# Designing a minibinder against a clostridial isochorismatase

A tryptophan sits on a helix of this isochorismatase from Clostridia, offering its broad indole ring among charged neighbors. Our starting design is a 68-residue minibinder that lies across it.

The target sequence, which may be one domain of the protein: MKRLLLVIDYQYDFVADDGLLTAGQAAQAIEGALLRRIQDYREAGDDVLCTLDTHAADSWGQSHPEGRKFPLHCTENSPGWQLYGQLAGLGLETLTKTTYMLDQADLDWLVRQYELIELAGLTTDICVLQNAIGLYNHAVNQDLAVSFQVAADCVASFDPAGHQYALDYLQRILGFKILNA

The starting binder: SFEEREAEARRFLFRLYLRARDGVRRGDPRAADYLLEFLEYAEEVYREGLAKEDAYESIKAYVEEALR

This is the structural model for those sequences.
Amino acid sequence: MKRLLLVIDYQYDFVADDGLLTAGQAAQAIEGALLRRIQDYREAGDDVLCTLDTHAADSWGQSHPEGRKFPLHCTENSPGWQLYGQLAGLGLETLTKTTYMLDQADLDWLVRQYELIELAGLTTDICVLQNAIGLYNHAVNQDLAVSFQVAADCVASFDPAGHQYALDYLQRILGFKILNA
Amino acid sequence: SFEEREAEARRFLFRLYLRARDGVRRGDPRAADYLLEFLEYAEEVYREGLAKEDAYESIKAYVEEALR
């Protein structure tokens, strides 16, 4: 079985105490579980891929609608854009995105390459959930049998209620397997 | 082993895809060449039995659209 661990937006600006849009201690608390999960996938010979939320200062407050709601963060090639903590040293493959969800070509690539896709990272109820919805619907629309799962200890959010809602949604509506709940 | 070669081919093919995709997004004049290199390698991977034909079908469609 070909498996993918897709680590969503585990970047300095979302995790560090001085990150520009940090989820703080909640995001920091999952690092250990995330590192163990990454190691498990690599030792099994399965794939790990990290998404990088990626923005440019000149477009952020002008044309990008998220710039009206959030401060500039994850500016490409800035320190805040880099993977957080020990993940930064692992030589992990990365995939950039400029909105909450990967674009359709990226989603299509992933659902065709893997029989199982596990999501991790930040935030449970925003980018994690949106990519889960995108991957699920694309796989169904293409008649692809892809299994989906999330480890509850490998996702975090700004909002504990949103976190729990998203885990419930993933399980009940999208049929995701929830690990370590 | 076959599994190791399949994994290496898949990962390299993905890097070729990413280069082509990023080139298109940035308006890189080399993007069309990158897309053609991706397609050539994808066909080789398929012919060597390291991937199923439909494994690259969406990326082929993406490349064809970008080349119009």

Every structure and every effect on binding here is predicted by a model, not measured.

The tryptophan is target W109. The binder's first helix runs past it and reaches the target's acidic D47, E93, D103 and D106, while the second and third helices add contacts around the ring. Each mutant is built on the best design so far, called the reference, and compared with it.

## 1. R11N

Binder R11, on the first helix, lies against target D47, forms a salt bridge with it and hydrogen-bonds to the backbone of G45. With asparagine here, the mutant scores below the reference.

The model cannot place it confidently. Asparagine can hydrogen-bond, but probably lacks the reach and charge this spot needs.

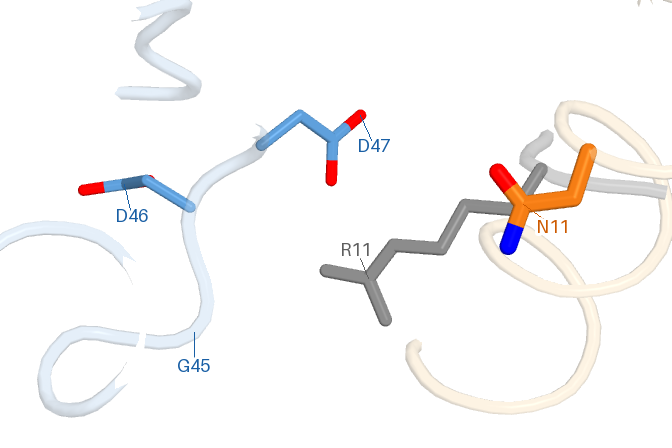
R11N near target G45, D46 and D47, with the old side chain in gray, the new one in orange and target residues in blue. Throughout, dashed lines are the polar contacts of just the one model drawn; the text goes by what most predictions agree on, which may be fewer bonds.

## 2. R10A

Next door, binder R10 also pairs with target D47 and rests on Q113 and Y114, though it sits close to the positive K2. The alanine replacement is disfavored by the calculation.

No reliable pose emerges. The salt bridge and packing seem to be worth more than any relief from repulsion by K2.

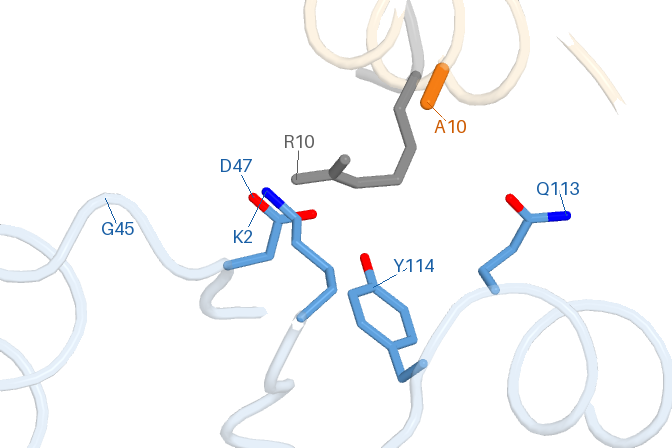
R10A with target K2, G45, D47, Q113 and Y114.

## 3. R11H and S58D

Histidine replaces the binder's R11, partner of target G45 and D47. Aspartate replaces S58, which hydrogen-bonds to target D108 from the third helix. The pair ranks lower.

Its placement is uncertain, and either change could be responsible: histidine is short and mostly neutral, while aspartate would put one negative charge beside another.

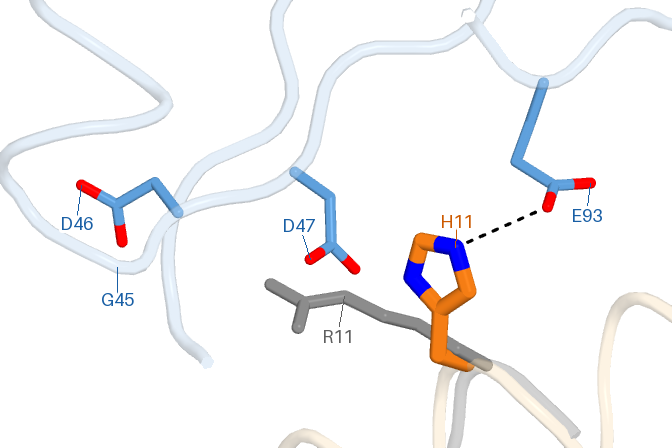
R11H beside target G45, D46, D47 and E93.

## 4. R25F and S58A

Binder R25 forms a salt bridge with target D103, and S58 touches D108. Replacing them with phenylalanine and alanine is computed to be unfavorable.

There is no dependable structure to inspect. Both replacements remove a polar partner for an aspartate, and their effects cannot be separated.

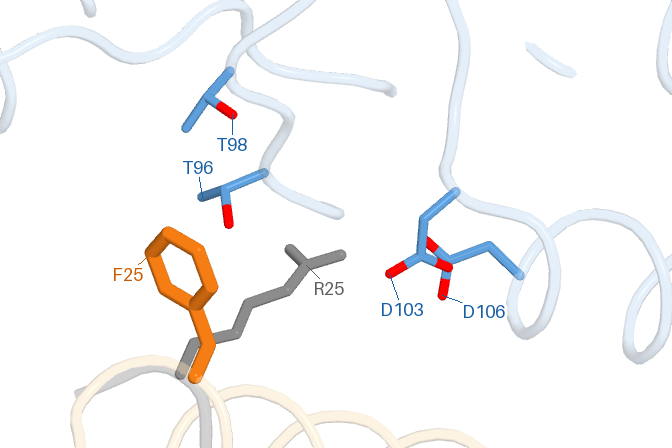
R25F with target T96, T98, D103 and D106.

## 5. E6D

Early in the first helix, binder E6 leans on target K2 and pairs with its charge. Aspartate keeps that charge on a shorter side chain. This mutant scores far below the reference.

The model finds no convincing pose. Lost reach and aspartate's poorer fit in helices may both contribute, but the size of the drop is unexplained.

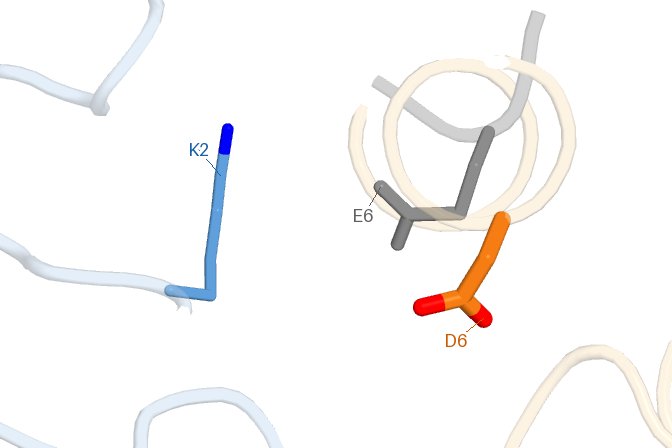
E6D and target K2.

## 6. F38N

From the second helix, binder F38 packs against target W109. Asparagine in its place is predicted to destabilize the complex.

The binding arrangement becomes uncertain. A small polar amide is probably a poor substitute for a hydrocarbon next to the indole.

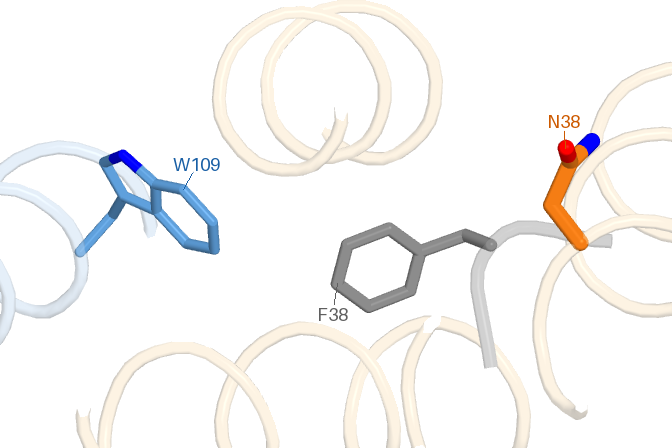
F38N near target W109, with the mutant laid onto the earlier design's pose.

## 7. Y17V and R25G

Binder Y17 hydrogen-bonds to both the side chain and backbone of target D106, while R25 pairs with D103. With valine and glycine in their places, the design ranks much lower.

No trustworthy pose remains. Valine cannot make those side-chain hydrogen bonds, and glycine removes a charge and may loosen the helix. Either could matter.

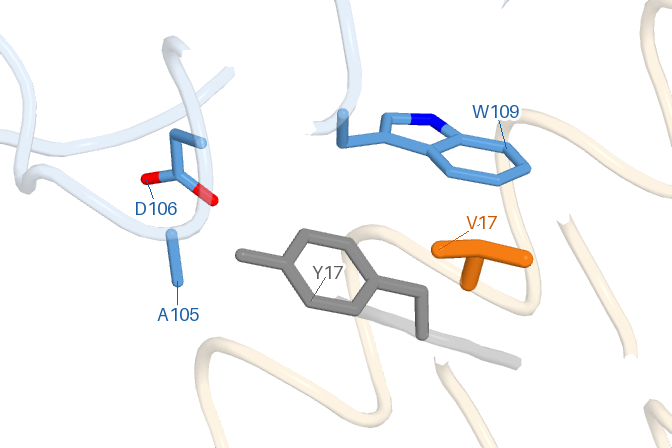
Y17V with target A105, D106 and W109.

## 8. R21K and I59V

Binder R21 lies against target D106, pairs with its charge and hydrogen-bonds to the backbone of T96. I59, on the third helix, touches W109. Changing them to lysine and valine is favored by the calculation, and this mutant becomes the reference.

K21 forms salt bridges with both D103 and D106, and V59 still meets the tryptophan. Binder R25 moves from D103 to target E76, although binder D22 also comes near that like charge, and Y17 loses its backbone hydrogen bond. Lysine may fit better between the aspartates, but neither replacement is tested alone.

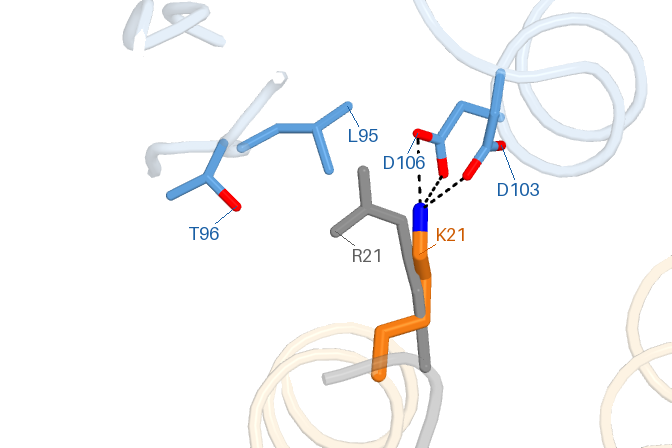
R21K among target L95, T96, D103 and D106.

## 9. F38L

Binder F38, the second helix's contact with target W109, now becomes leucine. The mutant scores far above the reference and takes its place.

L38 itself only grazes the indole. Elsewhere, binder Y17 regains its hydrogen bond to the D106 backbone, F14 gains contact with target E93, and Y56 comes away from W109. Taken with F38N, this suggests a position that needs to be hydrophobic, where less bulk lets the first helix settle.

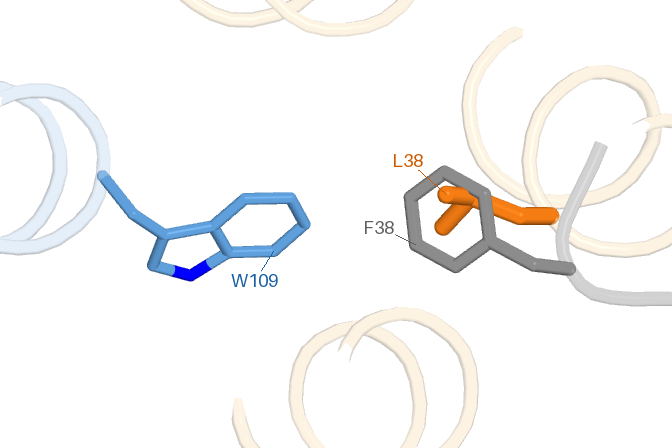
F38L beside target W109.

## 10. R15K

Binder R15 makes a salt bridge with E93, on a target loop. With lysine instead, the design ranks about level with the reference, so arginine stays.

K15 makes the same bridge, suggesting that either long, positive side chain will serve.

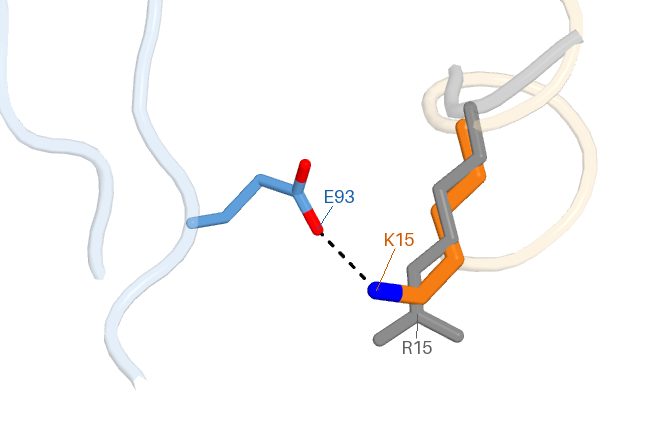
R15K and target E93.

## 11. Y17Q

In the current reference, binder Y17 packs against target A105 and W109 as well as hydrogen-bonding to D106. Glutamine here is computed to be strongly unfavorable.

The mutant has no well-defined pose. Glutamine can form hydrogen bonds, but like valine it lacks tyrosine's ring, which likely supplies packing while holding the hydroxyl in position.

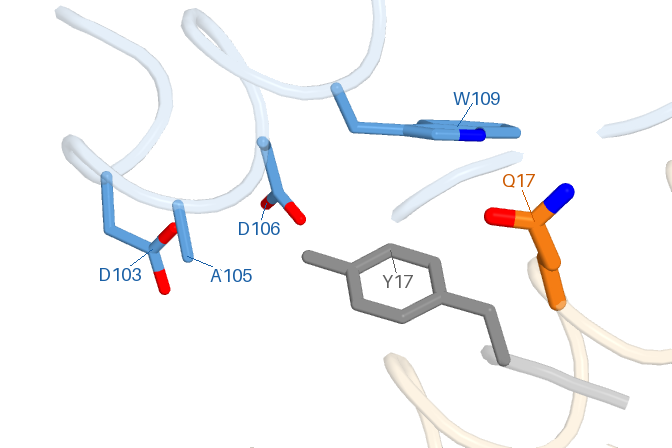
Y17Q with target D103, A105, D106 and W109.

## 12. A55F

Binder A55, on the third helix, makes only glancing contact with target R112 and Q113. Phenylalanine here is predicted to stabilize the complex, and the replacement is carried forward.

F55 packs against W109, R112 and Q113, and binder L38 now sits against W109 too. The ring appears to fill space that alanine leaves empty along the target helix.

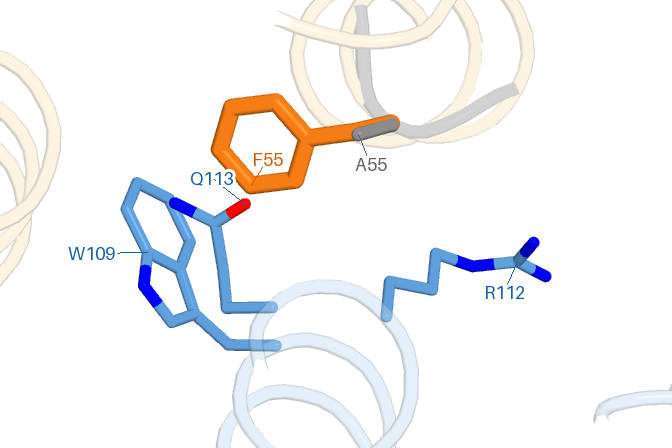
A55F with target W109, R112 and Q113.

## 13. L13F and S58R

Binder L13 touches target W109, and S58 by now rests against R112. The mutant with phenylalanine and arginine at these positions is heavily disfavored by the calculation.

F13 still contacts W109, but R58 brings a positive charge up against R112. Binder F14 and L18 gain hydrophobic contacts, while Y17 leaves A105, L38 leaves W109, F14 leaves E93 and R10 nears target K2. Repulsion, crowding or both could explain the result.

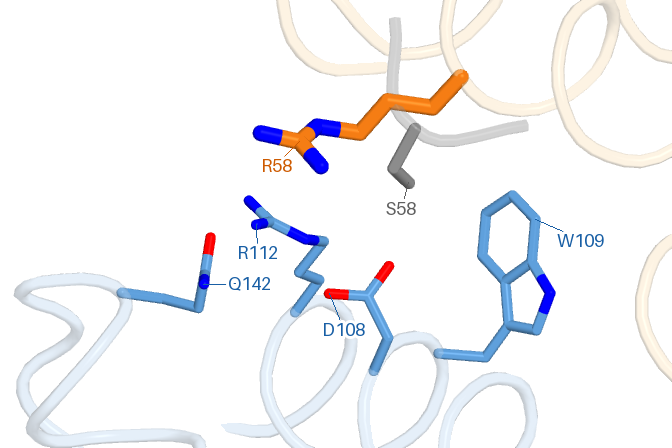
S58R with target D108, W109, R112 and Q142.

## 14. L13I

This time binder L13, against target W109, changes alone, to isoleucine. The calculation is essentially indifferent, and leucine is retained.

I13 keeps the contact. A hydrocarbon of the same size seems sufficient, despite its different branching.

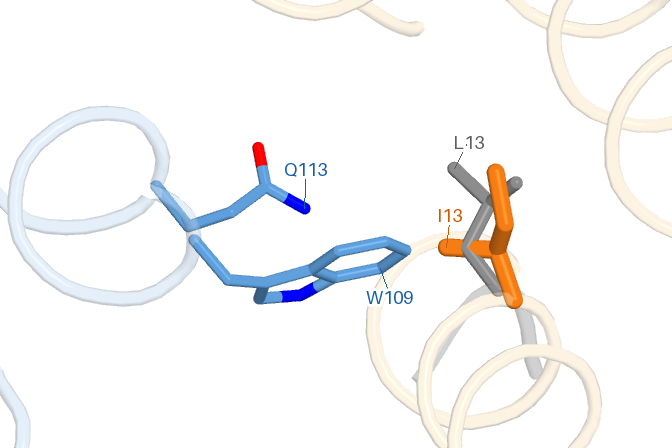
L13I near target W109 and Q113.

## 15. R10I

Isoleucine replaces binder R10, which pairs with target D47 and lies on Q113 and Y114. The mutant ranks far lower.

I10 keeps only the Q113 contact. The binder also loses E6's salt bridge to K2, R11's packing on D47 and L38's packing on W109. As with alanine, a nonpolar side chain apparently cannot replace the arginine's charge and length.

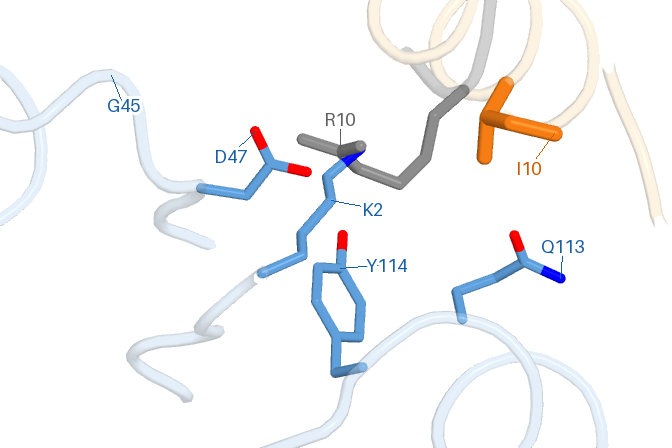
R10I with target K2, G45, D47, Q113 and Y114.

## 16. F55Y

Binder F55 sits against target W109, R112 and Q113, and tyrosine adds a hydroxyl to its ring. This is predicted to destabilize the complex greatly, so phenylalanine stays.

Y55 still touches W109 and Q113 but no longer R112. Binder E6 gains packing on K2, while L13 and L38 both lose W109. The hydroxyl may not fit, shifting the ring and disturbing its neighbors.

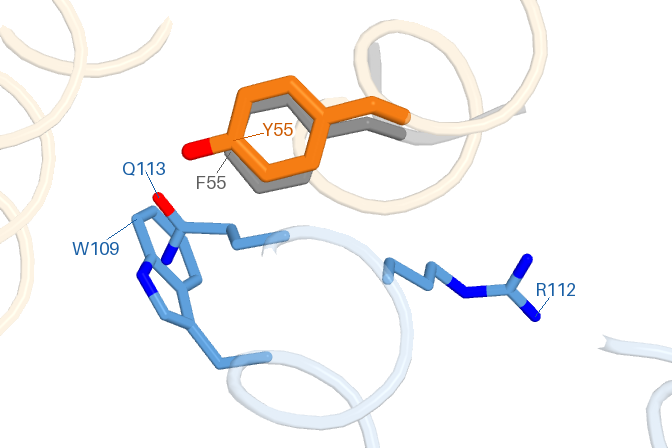
F55Y with target W109, R112 and Q113.

## What this target wants

The best design carries R21K, F38L, A55F and I59V. It scores far above the start, and its interface is predicted with confidence.

Its sequence: SFEEREAEARRFLFRLYLRAKDGVRRGDPRAADYLLELLEYAEEVYREGLAKEDFYESVKAYVEEALR

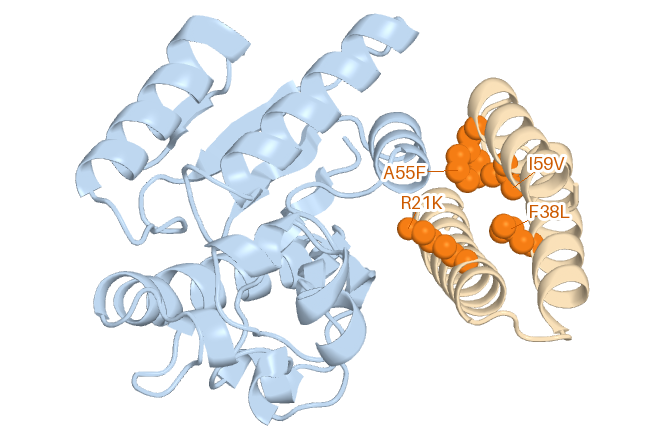
The final complex, with the target in pale blue, the binder in pale orange and side chains that differ from the start as orange spheres.

The predictions favor a closely fitted hydrophobic cluster around target W109, made from binder L13, F14, Y17, L38, F55 and V59. Size matters by position: leucine beats phenylalanine at 38, phenylalanine beats both alanine and tyrosine at 55, and leucine or isoleucine suits 13. Tyrosine is preferred at 17, where it combines packing with hydrogen bonds to D106.

Around that cluster, the calculations favor long, complementary charges: arginines at binder positions 10 and 11 for target D47, glutamate at 6 for K2, and arginine or lysine at 15 for E93. Lysine at 21 spans D103 and D106, though its predicted benefit is seen only together with V59.

The predictions argue against shortening or neutralizing the side chains at 6, 10 and 11, removing the ring at 17, placing asparagine at 38 or adding a hydroxyl at 55. A positive charge at 58, beside target R112, also looks risky, although that evidence comes from a double mutant.